# Nanobody mutations against an F420-dependent NADP oxidoreductase

The target was an F420-dependent NADP oxidoreductase from Porphyromonadaceae, or possibly one domain of it.

Target sequence: MTAERIVLLGAGRLATHLSRALKAYAPERRIVQIYSPGGHSARRLAESLGDDVQVASRVDELDRTADCYLFAVPDTAIAEVAESLSVHSIGGDALWVHVSGATPLEALSLGHRDAAVLYPLQTFSEGRELDFRKVPLYLEGATPEAKTAVEALGRELSDVVSWATSEQRQVLHIAAVVACNFSNYLIGRAESLLVAQGLPPKAILPLLDEMNEKLHHLPAVEAQTGPAQRGDKETIRRHQAFLIKSGEAELAALYDELSTAIQHIYGAISR

Starting nanobody: EVQLVESGGGVVQPGGSLRLSCVASRIIDPLIRIAWYRQTPGNQRDWLATITIDGSTRYADSVKGRFTVSRDNAKNTVYLQMNSLRPEDTALYYCRDRQYDYWGQGTLVTVSS

Modelled complex:
Amino acid sequence: MTAERIVLLGAGRLATHLSRALKAYAPERRIVQIYSPGGHSARRLAESLGDDVQVASRVDELDRTADCYLFAVPDTAIAEVAESLSVHSIGGDALWVHVSGATPLEALSLGHRDAAVLYPLQTFSEGRELDFRKVPLYLEGATPEAKTAVEALGRELSDVVSWATSEQRQVLHIAAVVACNFSNYLIGRAESLLVAQGLPPKAILPLLDEMNEKLHHLPAVEAQTGPAQRGDKETIRRHQAFLIKSGEAELAALYDELSTAIQHIYGAISR
Amino acid sequence: EVQLVESGGGVVQPGGSLRLSCVASRIIDPLIRIAWYRQTPGNQRDWLATITIDGSTRYADSVKGRFTVSRDNAKNTVYLQMNSLRPEDTALYYCRDRQYDYWGQGTLVTVSS
């Protein structure tokens, strides 16, 4: 059994977390080279990983005998970099994997036989530690060989591995934006209301912790509370009046939109 | 330890042909997935062709139509038939076992007028 040699294309936040996870959890796999245009970010990442990792600033400098090429470049660059590898006849006998939720498998599989996707469903932040074992990975493969190879890689990196088509990954990405990114925006607006009244912005954290805990046990539809769910129009009216008087007309409009949406759901099913 | 041995290299004129062989040092170790590479001085090894135990083949664009990879499972041997050879085909040719990632020592092919 020999170490699998990996070329990492890209040196951004996801590439950084992936490379650390590979080092921690997949010792039978070795990043031998990191690429970024011009080489600067690749050099910084390579230095953080160790002495044996080479840097490439151009595609024609890439290792040609590697077993796997991981496309952790920005989504808009995946197809261009893949075409450049093909033009230079690089990695024709290797697995090509991209990590994008938004990019179809076809971005690789049109020009390369053993193409796959390994999509981590998580937000990746600079400087924040992340337990990659808990990050859900959604896999796709163009051939049986690619499926077998990407599954082996995925299960070494994470305990949570599933298959998803390109269309299913798009739905997962949309759901993540709605559930996580938009919720974070709403939490920020709630913090601002608290600060404006001299209250600690973290005062709502225990409430958010309980909301999240309930979702492990109940569907979100069953866990919904609040004046809109109850049909408490007087409370809604008072809240909107307060927001308008406080100069928060945009938040008052959003409050109305969300209350109406919740009322439609529970008005339709309550009886 | 299993080793791969290439043979069949030599000197040939442009337009000529050669057949390379790749065999495992122990006959009981089947050649499941074998790839051919070549290397010119100062450069990395470049992939040329792959054959799997079921006979499926793949080729790099640079050799498609001129090179043919084949296998004889009874002899546990993989072949690279090289036709219409050109001076730029001059290289050290390696076989690589993709199952265990072993390399042979290489066999030299020289194409000169």

The site consisted mostly of loops, including target residues Leu62 to Asp67, Gly92 to Ala94 and His112 to Asp114. Numbering ran sequentially along each chain, without an antibody scheme. All structures and changes in binding were computed, and none was checked by experiment.

In each round, a script mutated the working design, the best nanobody so far, and the variant was compared with it.

## Round 1: T50R/R96T

Binder Thr50 in CDR2 hydrogen-bonded to and packed against target Asp93. Arg96 in CDR3 formed a salt bridge with target Asp67 and a hydrogen bond to the Thr65 backbone, while lying near the like-charged Arg5.

Predicted affinity decreased sharply, and the variant had no reliable placement on the target. Threonine probably could not replace the long, charged reach of Arg96, though either mutation could have been responsible.

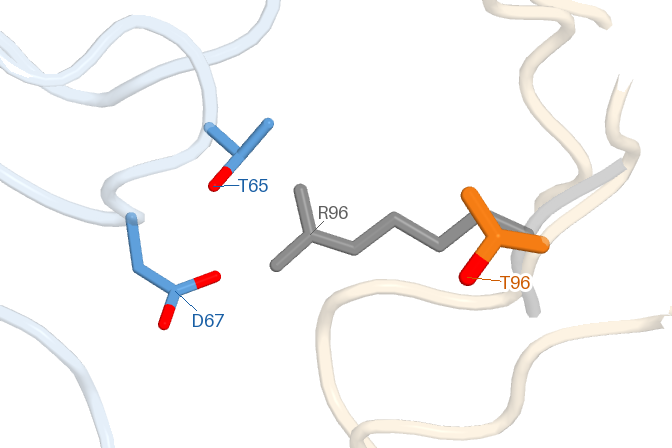
R96T overlaid on the earlier pose near Thr65 and Asp67, with the old side chain gray, the new one orange and target residues blue. Throughout, dashed lines are the polar contacts of just the one model drawn; a bond that most other predictions lack is treated as absent in the text.

## Round 2: A35H/T50R

Binder Ala35 in CDR1 only grazed target Asp93, the residue that Thr50 hydrogen-bonded to.

The pair was predicted to bind far worse, and no dependable pose emerged. Larger side chains at both positions may have crowded the space around Asp93.

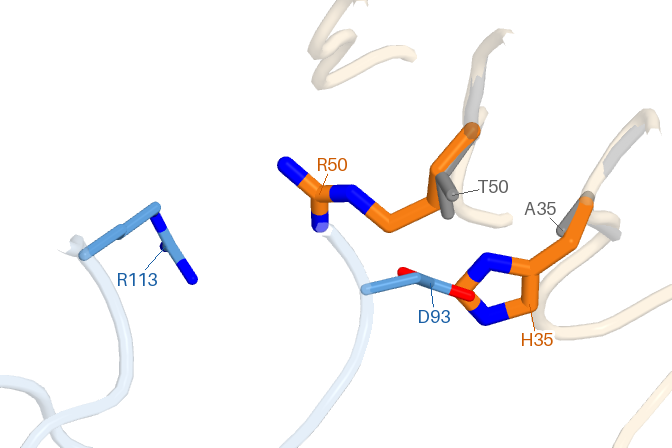
A35H/T50R overlaid on the earlier pose, with target Asp93 and Arg113.

## Round 3: A35H/Y100L

The same histidine was paired with a mutation at binder Tyr100 in CDR3, whose backbone hydrogen-bonded to target Thr2.

Predicted affinity again decreased steeply, leaving the binding mode uncertain. Leucine can make the same backbone bond, so crowding by His35 seemed the likelier cause, although it was not tested alone.

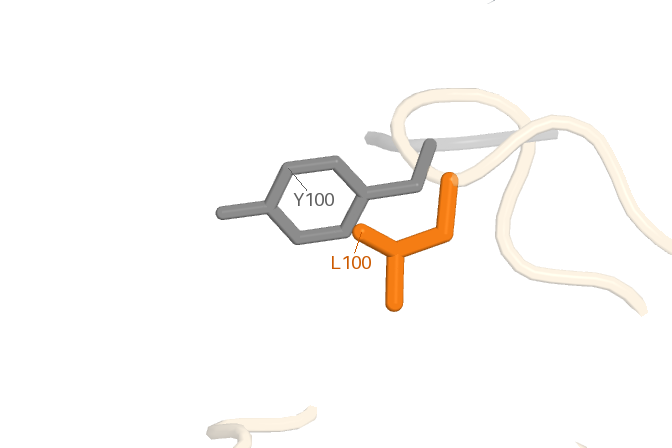
Y100L overlaid on the earlier pose, with no target residue close enough to draw.

## Round 4: R58I/R98Y

Binder Arg58 in CDR2 formed salt bridges with target Asp93 and Asp114, hydrogen-bonded to the Gly92 backbone and packed against Arg113 despite their shared charge. Arg98 in CDR3 paired with target Asp67 and Asp93 and bonded to the latter's backbone.

This variant was predicted to bind much worse and could not be placed with confidence. Removing positive charge opposite these aspartates was the probable reason.

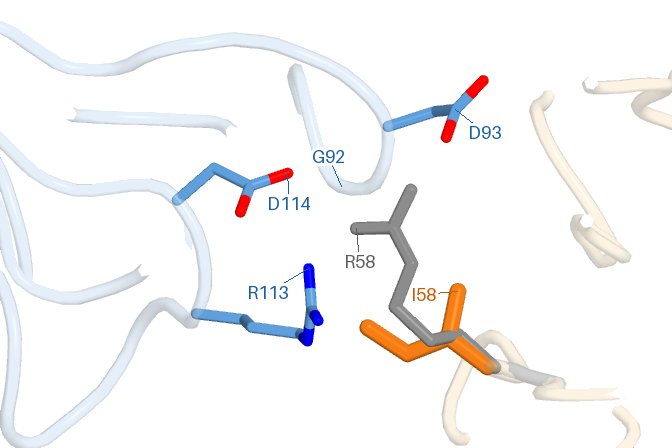
R58I overlaid on the earlier pose, with target Gly92, Asp93, Arg113 and Asp114.

## Round 5: R58W/R96Y

Aromatic residues replaced binder Arg58, the partner of target Asp93 and Asp114, and Arg96, the partner of Asp67.

A large decrease in predicted affinity followed, with no trustworthy pose. Rings offer packing surface but cannot form salt bridges, which likely made them a poor match for these carboxylates.

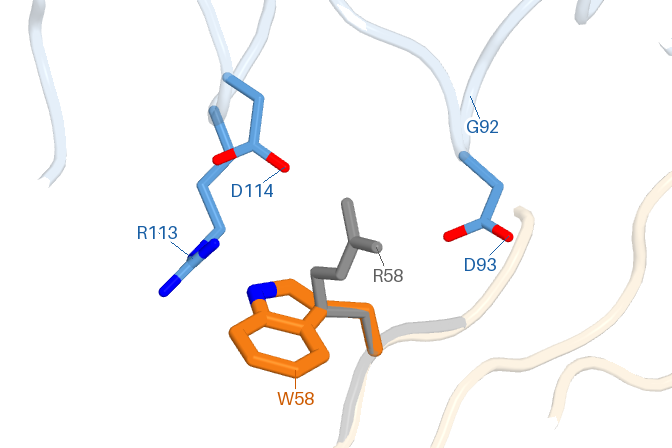
R58W overlaid on the earlier pose, with target Gly92, Asp93, Arg113 and Asp114.

## Round 6: I34V/T52Y

Neither binder Ile34 in CDR1 nor Thr52 in CDR2 made lasting contact with the target.

Predicted affinity increased, and this variant became the working design. Tyr52 packed against target Arg113, while Val34 stayed out of contact. Binder Ala35 and Arg98 gained packing on Asp93, but Arg58 lost its salt bridge there and Tyr100 lost its bond to Thr2. An aromatic ring suits arginine's flat, charged end, so Tyr52 plausibly helped, though a contribution from Val34 could not be excluded.

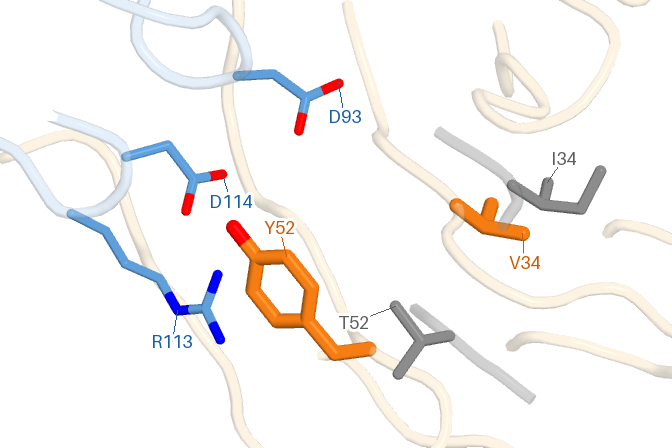
I34V/T52Y with target Asp93, Arg113 and Asp114.

## Round 7: P30S

Binder Pro30 in CDR1 had no persistent target contact.

The serine variant was predicted to bind better and was carried forward. Ser30 also stayed clear of the target, and the only new interaction brought binder Arg33 near the like-charged target Arg113. The contacts did not explain the gain.

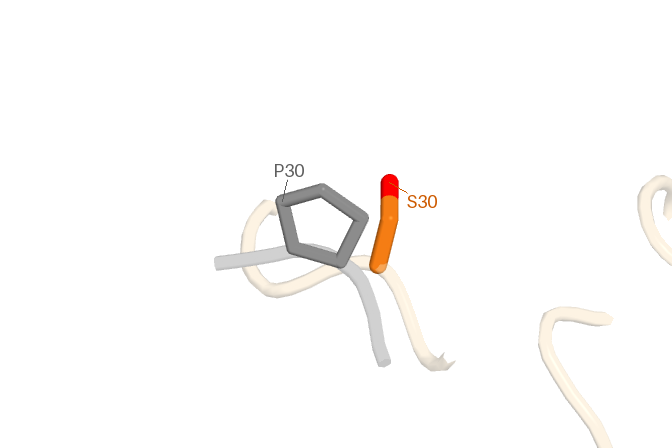
P30S, with no target residue close enough to draw.

## Round 8: T50R/Y52D

Binder Thr50 still hydrogen-bonded to target Asp93, and Tyr52 rested against Arg113.

Together the mutations caused a steep decrease in predicted affinity. Arg50 formed salt bridges with target Asp93 and Asp114 but sat close to Arg113, which Asp52 hardly reached. The new ion pairs apparently did not make up for the lost ring and the added repulsion.

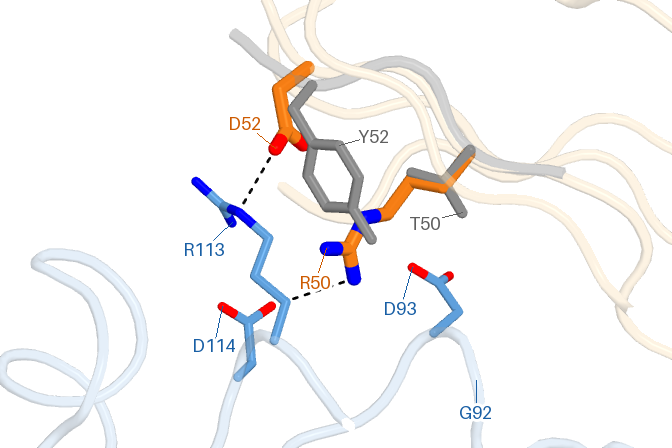
T50R/Y52D with target Gly92, Asp93, Arg113 and Asp114.

## Round 9: R98K/D101E

Both CDR3 mutations preserved charge. Binder Arg98 held salt bridges with target Asp67 and Asp93, while Asp101 lay near the like-charged Asp67.

The variant was predicted to bind far worse. Lys98 kept the packing and backbone bond at Asp93 but formed no salt bridge, and Glu101 packed on target Thr2. Binder Arg96 lost its links to Thr65 and Asp67, and Thr50 its packing on Asp93. Arginine's broad guanidinium group may span the aspartates in a way lysine cannot, although Glu101 might also have disturbed the loop.

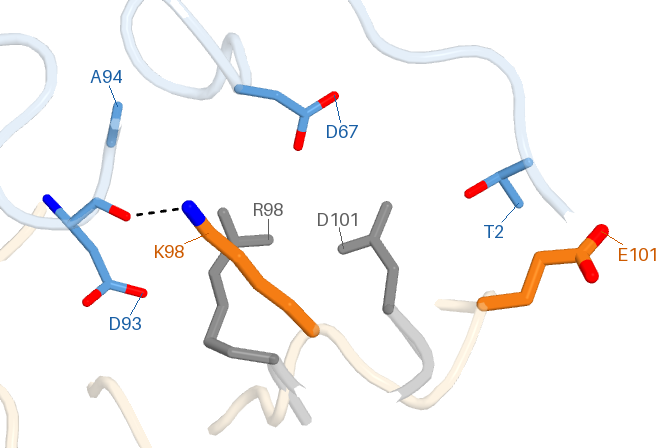
R98K/D101E with target Thr2, Asp67, Asp93 and Ala94.

## Round 10: Y52L

Leucine replaced binder Tyr52, which packed against target Arg113.

This mutation alone decreased predicted affinity greatly and left no convincing pose. Hydrophobic bulk seemed insufficient, suggesting that the tyrosine's flat ring, or perhaps its hydroxyl, mattered.

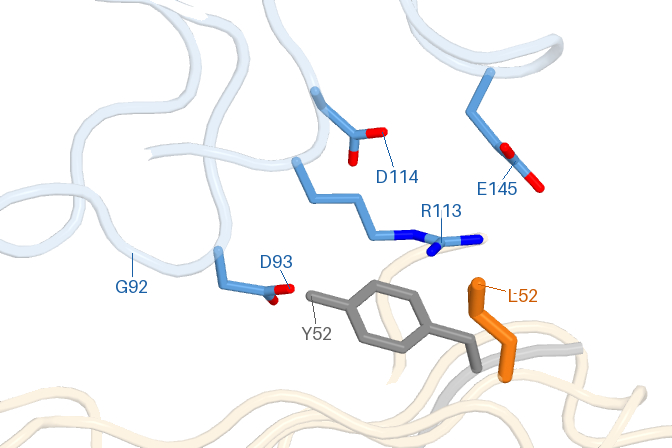
Y52L with target Gly92, Asp93, Arg113, Asp114 and Glu145.

## Round 11: R96P/D101S

Binder Arg96 engaged target Asp67 and the Thr65 backbone, and Asp101 carried its negative charge close to Asp67.

Much worse binding was predicted, with the placement unresolved. Any relief of repulsion by Ser101 was probably outweighed by losing the arginine, and proline may also have distorted the base of CDR3.

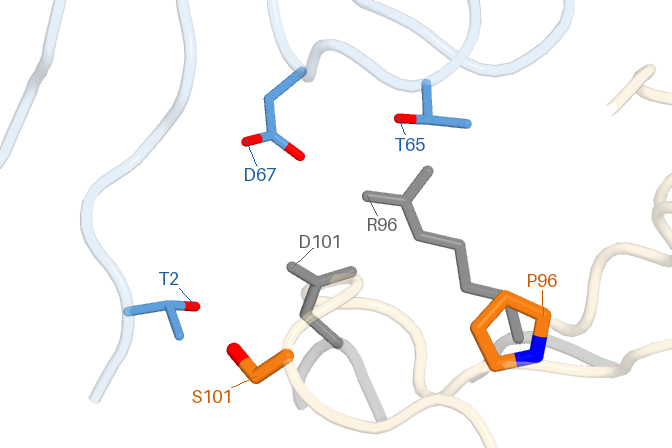
R96P/D101S overlaid on the earlier pose, with target Thr2, Thr65 and Asp67.

## Round 12: Y52S/R58D

By this stage, binder Tyr52 and Arg58 both packed against target Arg113.

Predicted affinity decreased heavily, and no credible pose was found. Although an aspartate might attract Arg113, these short side chains likely gave up the packing around it and added negative charge near target Asp93 and Asp114.

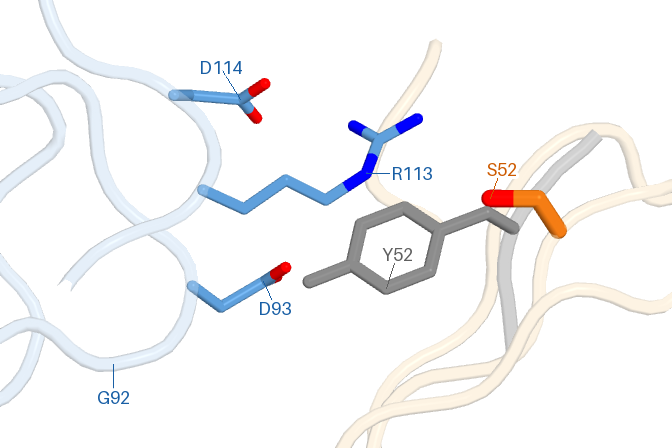
Y52S overlaid on the earlier pose, with target Gly92, Asp93, Arg113 and Asp114.

## Round 13: Y52D

The aspartate from round 8 was tried alone in place of binder Tyr52, the ring lying against target Arg113.

It was predicted to bind far worse. Asp52 only brushed Arg113, while binder Arg58 regained its salt bridge with Asp93 and came near Arg113's charge. Aspartate was probably too short to replace the packing, and its cost could have accounted for round 8 without T50R.

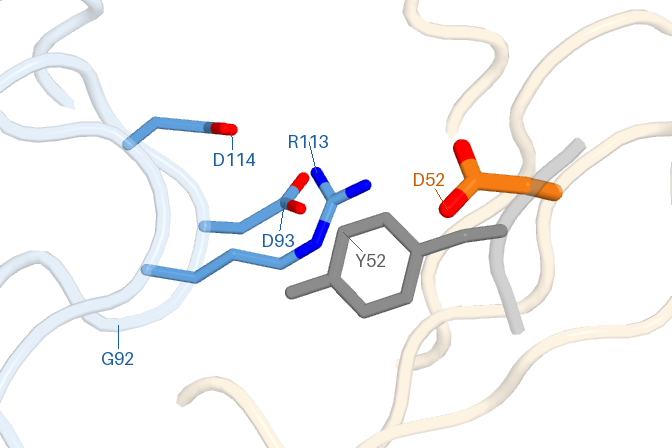
Y52D with target Gly92, Asp93, Arg113 and Asp114.

## Round 14: S56D/Y100H

Binder Ser56 in CDR2 had no stable target contact, and by now neither did Tyr100.

Predicted affinity increased, making this the working design. Asp56 formed a salt bridge with target Arg113, while His100 stayed out of contact. Binder Tyr37 gained a hydrogen bond to Asp93 as Thr50 lost its own, and Arg58 replaced Arg33 near Arg113's charge. Adding an opposite charge while keeping Tyr52 was the likeliest benefit, though the mutations were not separated.

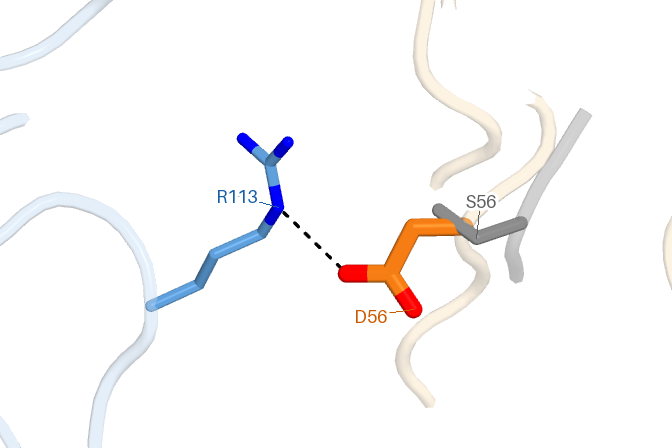
S56D with target Arg113.

## Round 15: Y52K/R96H

Binder Tyr52 packed on target Arg113, and Arg96 held Asp67 and the Thr65 backbone.

Predicted affinity decreased markedly, and the variant lacked a well-defined pose. Lysine presumably repelled Arg113, while the shorter, mostly neutral histidine was a poor partner for Asp67.

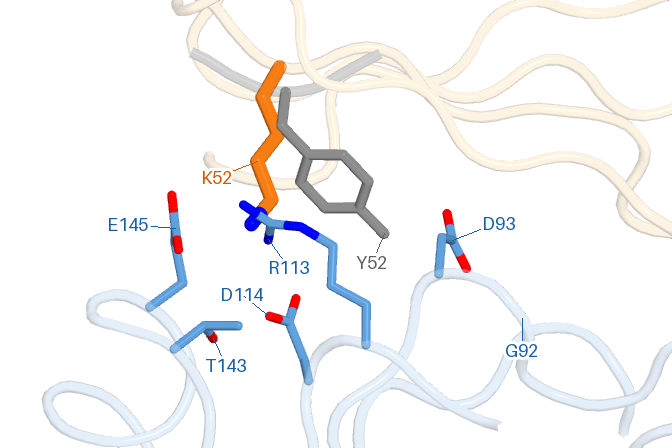
Y52K overlaid on the earlier pose, with target residues including Asp93, Arg113, Asp114 and Glu145.

## The final design

The best design came from round 14 and carried P30S/I34V/T52Y/S56D/Y100H. It was predicted to bind far better than the starting nanobody, with a confidently modelled interface.

Final nanobody: EVQLVESGGGVVQPGGSLRLSCVASRIIDSLIRVAWYRQTPGNQRDWLATIYIDGDTRYADSVKGRFTVSRDNAKNTVYLQMNSLRPEDTALYYCRDRQHDYWGQGTLVTVSS

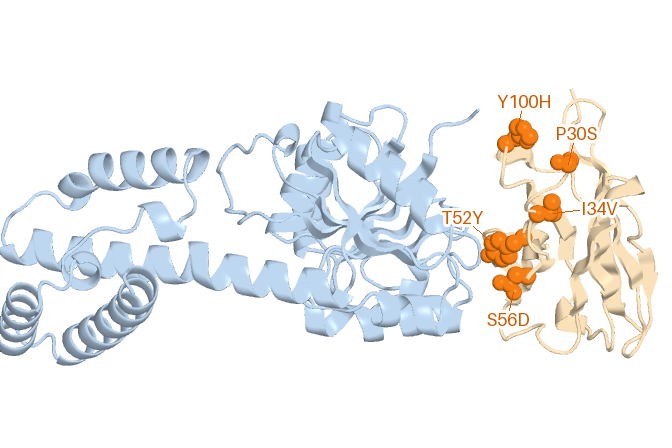
The final complex, with the target pale blue, the binder pale orange and side chains differing from the start as orange spheres.

## What this target wants from a binder

At target Arg113, the predictions favored a tyrosine at binder position 52 for packing, with Asp54 and Asp56 supplying salt bridges and Arg58 packed alongside. For the acidic residues they favored arginines: binder Arg96 at Asp67, Arg98 between Asp67 and Asp93, and Arg33 at Asp114.

Small residues at binder positions 35 and 50 suited target Asp93, which framework Tyr37 and Trp47 also packed against. The framework held the neighboring loop too, with binder Gln44 bonding to the backbone of Leu62 and Arg64, Asp46 pairing with Arg64, and Tyr37 and Trp103 resting on Thr65.

The predictions argued most directly against exchanging Tyr52 for leucine or aspartate. They also disfavored enlarging positions 35 and 50 or replacing Arg58, Arg96 or Arg98, though that evidence came only from paired mutations.